The target was a NIPSNAP domain-containing protein.

Target sequence: MSAPVSTRAVEFRSYRLRPGTREDFHQLITATVMPMLRGWPMDVVRHGPSPHDRTSYLLIRAYADLDARQREQDAFYGSDQWREGPRQAVLDLIEEYLSVVIEMDTAVVDALRQE

Starting nanobody sequence: EVQLLESGGGEVQPGGSLRLSCAASGFTLSNSWNSWYRQAPGKQREWVSTIFKSGITTYAESVKGRFTISRDNAKNTLYLQMSSLRAEDTAVYYCARLSLSSSAGLSSSAADVWGQGTLVTVKP

Structure prediction before any mutation:
Amino acid sequence: MSAPVSTRAVEFRSYRLRPGTREDFHQLITATVMPMLRGWPMDVVRHGPSPHDRTSYLLIRAYADLDARQREQDAFYGSDQWREGPRQAVLDLIEEYLSVVIEMDTAVVDALRQE
Amino acid sequence: EVQLLESGGGEVQPGGSLRLSCAASGFTLSNSWNSWYRQAPGKQREWVSTIFKSGITTYAESVKGRFTISRDNAKNTLYLQMSSLRAEDTAVYYCARLSLSSSAGLSSSAADVWGQGTLVTVKP
Repeated sequence: MSAPVSTRAVEFRSYRLRPGTREDFHQLITATVMPMLRGWPMDVVRHGPSPHDRTSYLLIRAYADLDARQREQDAFYGSDQWREGPRQAVLDLIEEYLSVVIEMDTAVVDALRQE
Repeated sequence: EVQLLESGGGEVQPGGSLRLSCAASGFTLSNSWNSWYRQAPGKQREWVSTIFKSGITTYAESVKGRFTISRDNAKNTLYLQMSSLRAEDTAVYYCARLSLSSSAGLSSSAADVWGQGTLVTVKP
């Protein structure tokens, strides 16, 4: 395998969902999208609703670096499996999203993972 | 036995309206996601609309603003109210129950129960 780099490019994607849709979104993400992402594979560190309101939802993914993020996201989101599968449903439940990417040590990423 | 049974299709003039019904038996509509699809002659089956368990609705762009999906829990019946109909809406319309264990989202591949379809013809 490549580089002994101890850091990861970690994407924090925050969704603002249409009012009333978060439970259906969480069900769709958990049942359909999460198996697809992890089977691709992508490293999903954490996902779930935010406790501070009724419309926010967080997805955290880790990549080897920014180039890996670009390649893996382009491949997954450009795939027929995504585009002909859950894409329409996911997009119709979302009002907007923002992604921020930061570098983190692998140990910090591991500490963020869900139990 | 789990069944879906569509009705309400027919011929209509451009600009007209129809309401399609889909009676469900053997399961409760409000415990599942349910959708309408349509298939025009020589074309692939196309997603039209879905109602989620919560009652939230979503629509294909081509029908948004003209079609309304709804559910009557007392009658266990799914509806598609179609208005401002156009020639390109001519198709066989199918209702379906979606499997939540499927990775196919809202595509027709996610459906685990189908009705037999009802024909809608919008006169040219």

All structures and changes in binding described here were predicted, not measured.

## Round 1: W33M, S102T, S107N

The binder's Trp33, in CDR1, hydrogen-bonded to target Asp24 and lay against Asp24, Gln27 and Leu28. In CDR3, Ser102 grazed target Ala31 and Thr32, while Ser107 had no lasting contact. Relative to the starting design, W33M with S102T and S107N was predicted to be highly detrimental to binding.

No reliable pose emerged. Methionine offers neither the broad ring nor the hydrogen-bond donor of tryptophan, making W33M the likeliest cause, though it was not tested alone.

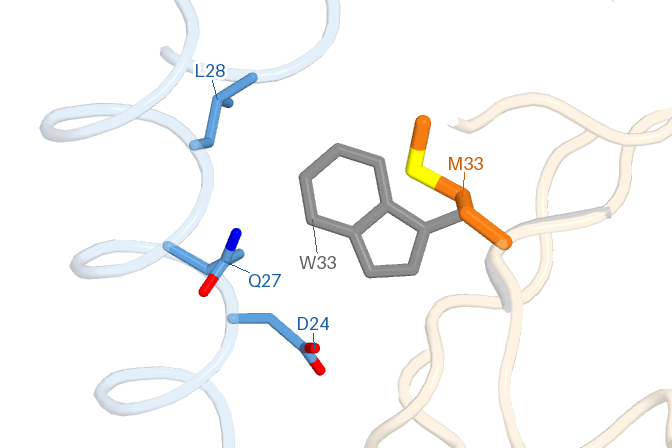
W33M overlaid on the earlier pose near target Asp24, Gln27 and Leu28, with the old side chain gray, the new one orange and target residues blue. Dashes in these pictures mark polar contacts in a single prediction; a bond that most other predictions lack is treated as absent in the text.

## Round 2: F52R, S103Y

Phe52, in the binder's CDR2, rested against target Asp24 and Leu93, and binder Ser103 brushed target Thr32. When F52R and S103Y were introduced, the modelled complex was far weaker.

The variant could not be placed with confidence. A charged arginine is probably a poor partner for target Leu93, although the bulky tyrosine may also have interfered.

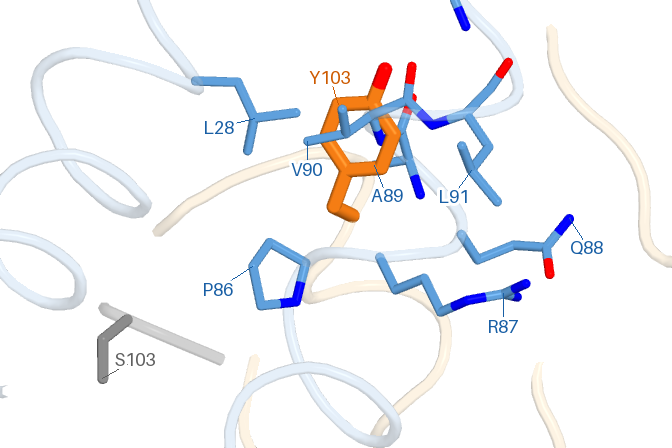
S103Y overlaid on the earlier pose, with target residues including Leu28, Ala89 and Leu93.

## Round 3: K53R, L100Y

Binder Lys53 only just reached target Asp24, while Leu100 in CDR3 leaned on target Gln27. The binder with K53R and L100Y was expected to bind less avidly than the running best.

Its pose was uncertain. Since arginine preserves the positive charge, the larger ring at position 100 may have been the harder change to accommodate, but the two were not separated.

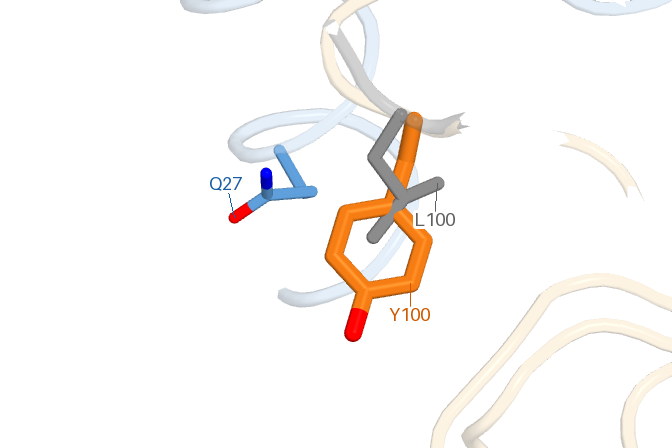
L100Y overlaid on the earlier pose beside target Gln27.

## Round 4: Y59T, L100H, S107D

Tyr59 in CDR2 skimmed target Gln88 and Asp92, binder Leu100 sat against target Gln27, and binder Ser107 had no stable partner. Carrying Y59T, L100H and S107D, the binder was predicted to bind more readily, and it became the running best.

Thr59 kept the same light contacts, His100 still met target Gln27, and Asp107 stayed free. The contacts did not explain the gain or show which substitution supplied it.

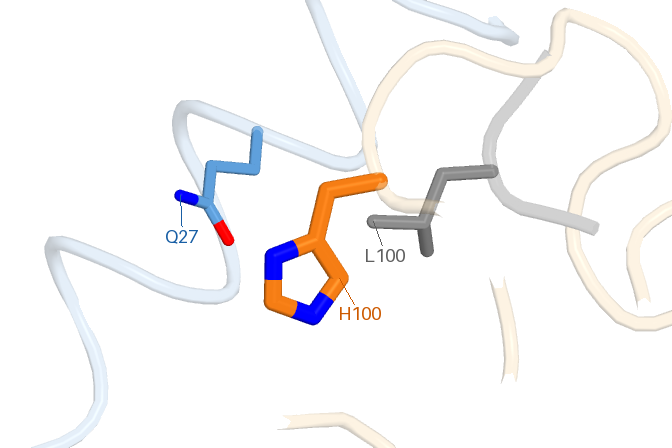
L100H beside target Gln27.

## Round 5: I56H

Ile56 in CDR2 was nestled against target Arg18, Thr21 and Leu93. With I56H, the binder was computed to grip the target better, and the substitution was carried forward.

His56 stayed against target Arg18 and Thr21 but no longer packed with Leu93. The gain belonged to this substitution alone, perhaps because a flat, polar ring suits arginine and threonine neighbours better than a branched hydrocarbon does.

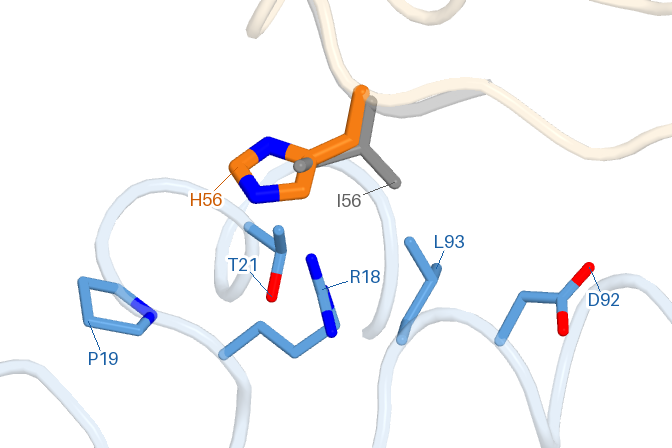
I56H among target Arg18, Thr21, Asp92 and Leu93.

## Round 6: S101G

Ser101 in CDR3 made only glancing contact with target Ala31. Predicted affinity after S101G was sharply reduced.

Gly101 had no steady contact, and a new salt bridge between binder Lys64 and target Asp92 did not compensate. Such a light contact seems too little to explain the drop, so glycine may have loosened CDR3, making its bound shape costlier to adopt.

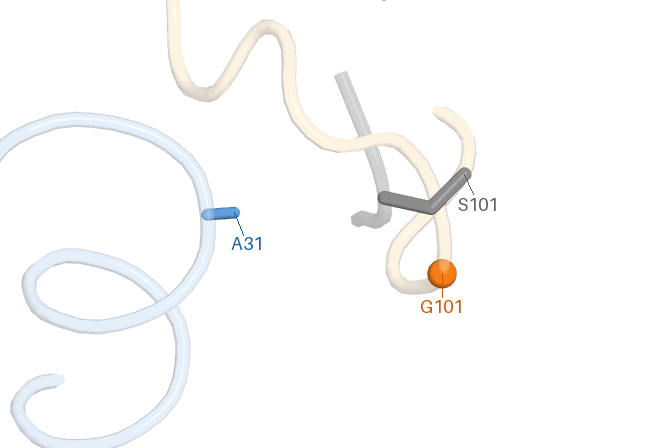
S101G near target Ala31.

## Round 7: T59H, G105H

Binder Thr59 lightly touched target Gln88 and Asp92, and the backbone of Gly105 in CDR3 hydrogen-bonded to target Thr32. Relative to the running best, T59H with G105H was predicted to be very harmful to binding.

No dependable pose was found. A side chain at position 105 could distort the loop where it approaches target Thr32, though T59H may have shared the blame.

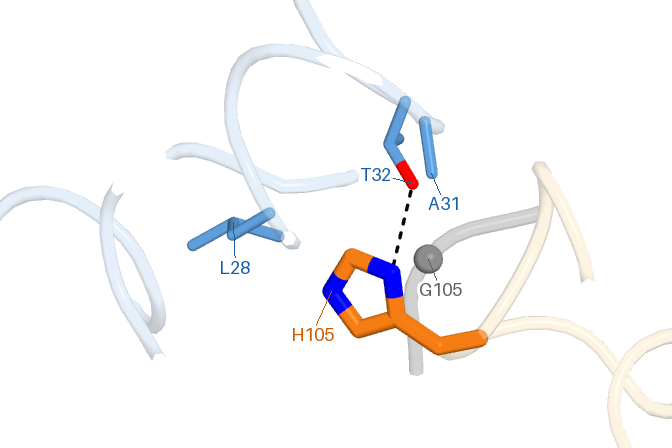
G105H near target Leu28, Ala31 and Thr32.

## Round 8: T58I, S103D, G105P

Thr58 in CDR2 lay against target Ala89 and Asp92 and hydrogen-bonded to the latter. Binder Ser103 brushed target Ala31 and Thr32, and binder Gly105 made its backbone bond to that threonine. Once T58I, S103D and G105P were introduced, the computed complex was much weaker.

The binding mode was unresolved. Isoleucine has no hydroxyl to offer target Asp92, proline restricts the backbone, and aspartate adds a charge; any of these could have contributed.

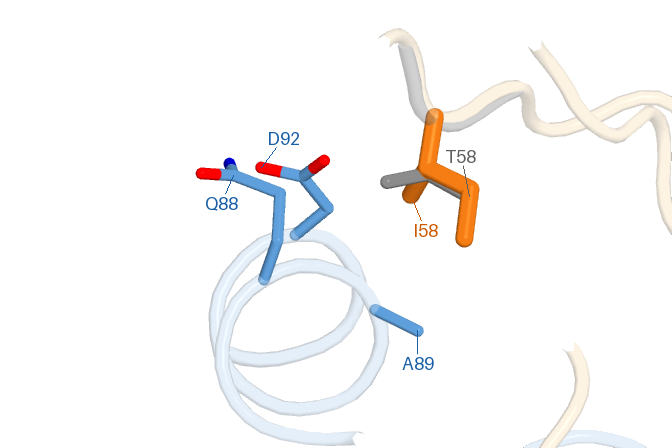
T58I overlaid on the earlier pose near target Gln88, Ala89 and Asp92.

## Round 9: F52S, T59V

Binder Phe52 spanned target Asp24 and Leu93, while binder Thr59 sat at the fringe of target Gln88 and Asp92. The binder with F52S and T59V was expected to bind far less avidly than the running best.

It had no trustworthy pose. Valine is close to threonine in size, so the likelier problem was the gap left by shrinking phenylalanine to serine.

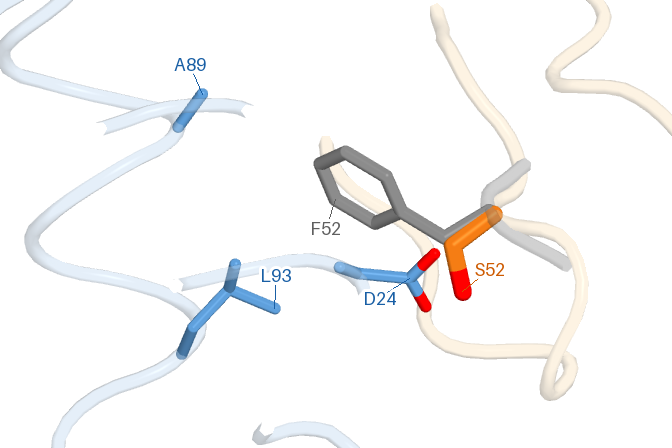
F52S overlaid on the earlier pose near target Asp24, Ala89 and Leu93.

## Round 10: T57R, T58K

Binder Thr57 grazed target Asp92, to which binder Thr58 hydrogen-bonded while also contacting target Ala89. Given T57R and T58K, the binder was predicted to bind much less readily.

New contacts could not be assigned reliably. Positive charges might seem natural partners for an aspartate, but these long side chains probably did not fit where a compact threonine had.

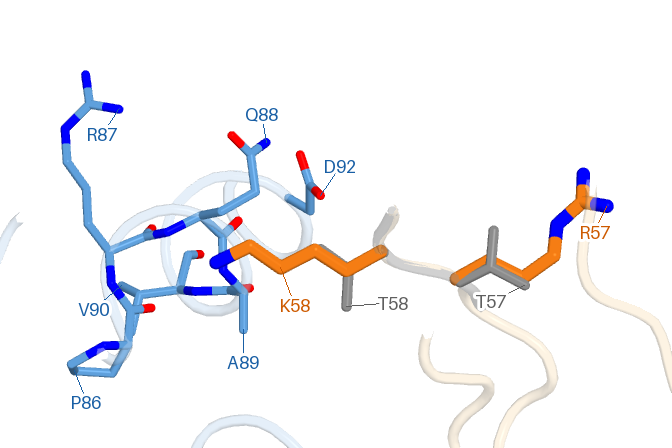
T57R and T58K overlaid on the earlier pose, with target residues including Gln88, Ala89 and Asp92.

## Round 11: T58I, L106Y

Binder Thr58 and the CDR3 residue Leu106 both rested on target Ala89, with Thr58 also bonded to target Asp92. With T58I and L106Y, the modelled binder gripped the target far worse.

Ile58 kept the packing but lost the hydrogen bond, and Tyr106 left target Ala89 for faint contact with Glu84 and Gly85. Binder Lys53 also lost a salt bridge to target Glu23, and binder Gly105 its bond to target Thr32. This suggested a wider shift in the interface, attributable to either substitution or both.

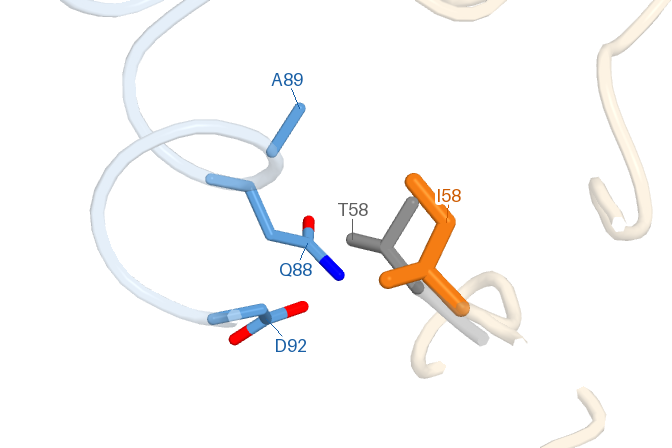
T58I near target Gln88, Ala89 and Asp92.

## Round 12: F52R, S54T, S102G

Binder Phe52 contacted target Asp24 and Leu93, and binder Ser54 hydrogen-bonded to that aspartate through both backbone and side chain. Binder Ser102 made a backbone hydrogen bond to target Thr32. Computed affinity after F52R, S54T and S102G was greatly reduced.

As in the earlier F52R variant, no clear pose emerged, again pointing to the missing ring. An extra methyl at position 54 or a looser CDR3 could have added to the loss.

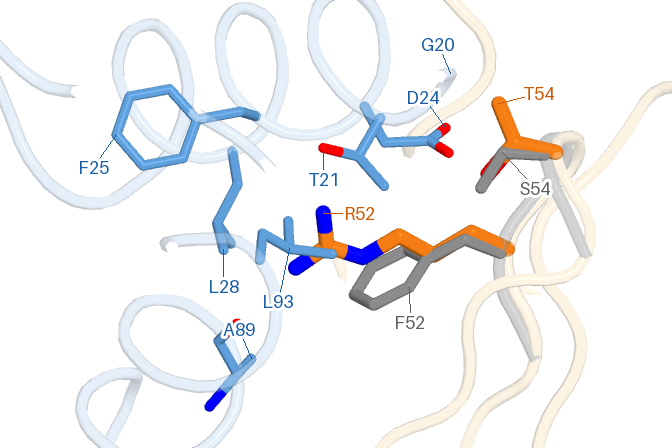
F52R and S54T overlaid on the earlier pose, with target residues including Thr21, Asp24 and Leu93.

## Round 13: S102I

Binder Ser102 held target Thr32 through a backbone hydrogen bond. Relative to the running best, S102I was predicted to be strongly detrimental to binding.

Ile102 merely brushed target Ala31, and both it and binder Gly105 lacked the bonds to target Thr32. The branched side chain probably displaced the loop, showing how side chains can govern backbone contacts. Binder Lys64 again gained a salt bridge to target Asp92 without rescuing the design.

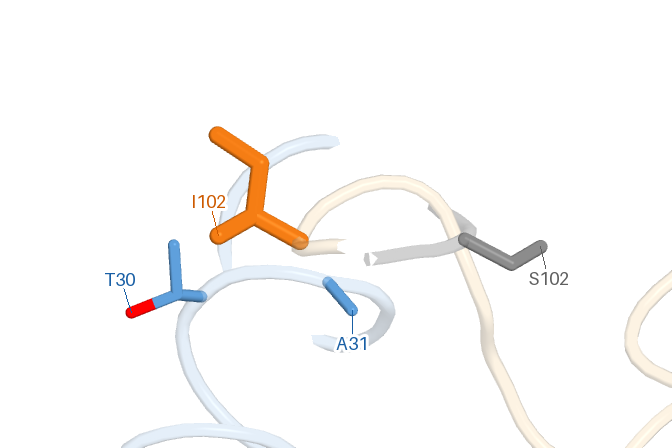
S102I near target Thr30 and Ala31, with the old binder overlaid on the new pose.

## Round 14: F52H, H56D

Binder Phe52 sat against target Asp24 and Leu93, and binder His56 against target Arg18 and Thr21. When F52H and H56D were introduced, the predicted complex was far weaker.

The pose was too uncertain to show whether Asp56 paired with target Arg18. Histidine may be too small and polar to replace phenylalanine, though losing the ring at position 56 could also have mattered.

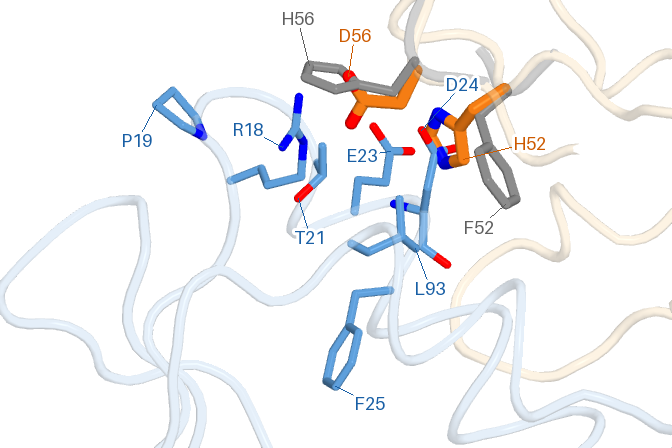
F52H and H56D overlaid on the earlier pose, with target residues including Arg18, Thr21, Asp24 and Leu93.

## Round 15: H100L, D107S

Binder His100 lay against target Gln27 and hydrogen-bonded to it through backbone and side chain, while binder Asp107 had no regular partner. The binder with H100L and D107S was expected to bind more avidly than the running best, and replaced it.

Both substitutions restored starting residues. Leu100 kept the packing and backbone bond, so the side-chain bond appeared dispensable, and Ser107 remained free. These contacts did not explain the gain, but the result hinted that Y59T had been the useful part of round 4.

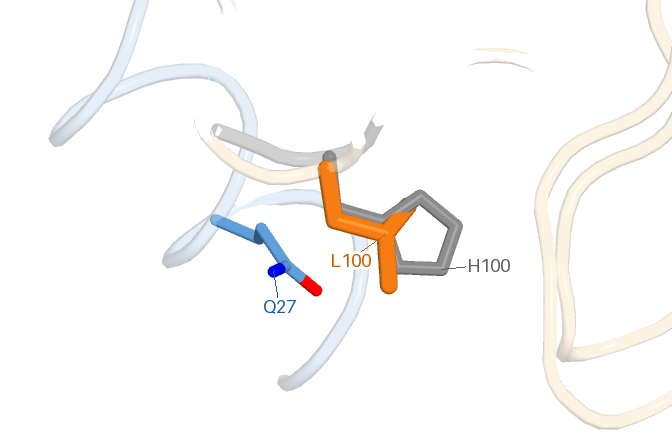
H100L beside target Gln27.

## Round 16: H56R, T58N, G105H

Binder His56 now contacted target Thr21 and Leu93 and hydrogen-bonded to the backbone of target Asp92. Binder Thr58 and Gly105 retained their bonds to target Asp92 and Thr32, respectively. Bearing H56R, T58N and G105H, the binder was predicted to bind far less readily.

No convincing pose resulted. Each substitution altered a hydrogen-bonding position, so the loss could not be pinned on any one.

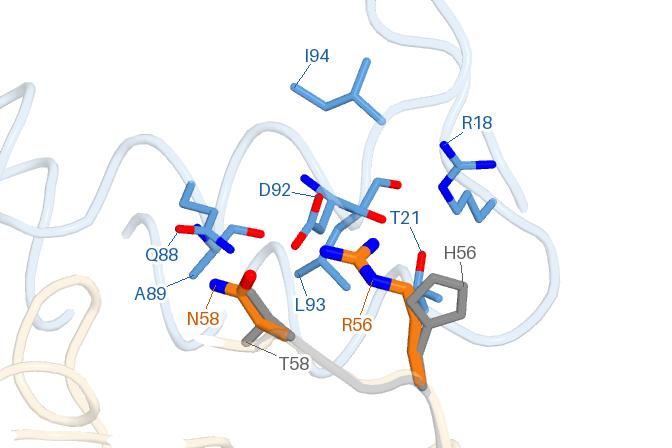
H56R and T58N overlaid on the earlier pose, with target residues including Thr21, Ala89, Asp92 and Leu93.

## Round 17: L100Y, G105L

Binder Leu100 met target Gln27 through packing and a backbone hydrogen bond, and binder Gly105 bonded to target Thr32. With L100Y and G105L, the binder was computed to grip the target much worse.

Tyr100 lay against target Gln27 and Ala31, and Leu105 against target Leu28 and Thr32. Both backbone bonds vanished, however, as did the bond from binder His56 to target Asp92. The added bulk probably bought packing at the cost of hydrogen-bond geometry.

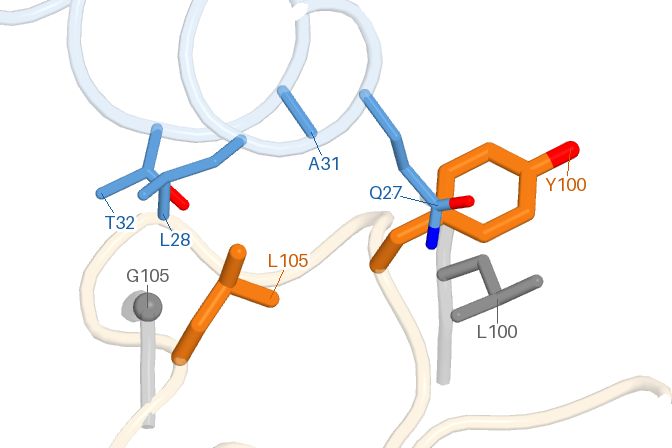
L100Y and G105L near target Gln27, Leu28, Ala31 and Thr32.

## Final design and target preferences

The best design overall came from round 15. It differed from the start by Y59T and I56H, had a confidently modelled interface, and was predicted to bind far better.

Final sequence: EVQLLESGGGEVQPGGSLRLSCAASGFTLSNSWNSWYRQAPGKQREWVSTIFKSGHTTTAESVKGRFTISRDNAKNTLYLQMSSLRAEDTAVYYCARLSLSSSAGLSSSAADVWGQGTLVTVKP

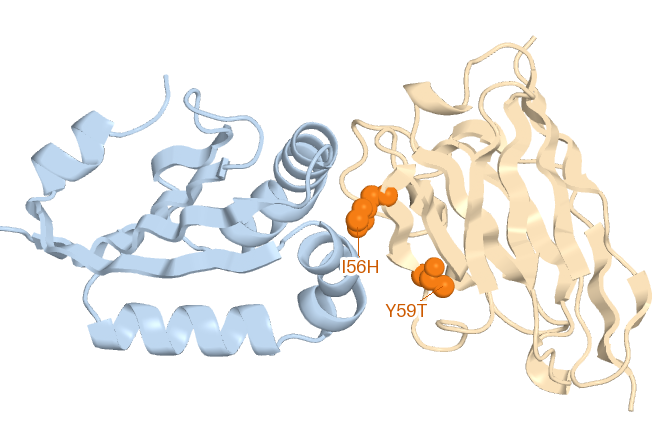
The final complex, with the target pale blue, the binder pale orange and the Y59T and I56H side chains as orange spheres.

The predictions favored a binder that covered the target's helical surface with aromatic rings flanked by small hydrogen-bonding residues. Binder Trp33 and Phe52 covered target Asp24, Gln27, Leu28 and Leu93, while binder Lys53 and Ser54 engaged target Glu23 and Asp24. Near target Gln88 and Asp92, the preference was for histidine at binder position 56, the only gain shown by a lone substitution, and threonine at 58 and 59.

In CDR3, the predictions favored leucines at 100 and 106, against target Gln27 and Ala89 respectively, with serines at 101 and 102 and glycine at 105 to preserve the loop's approach to target Thr32. Though mostly based on combined substitutions, they argued against replacing either aromatic ring, removing the hydroxyl at 58, or adding bulk or flexibility where CDR3 met the target.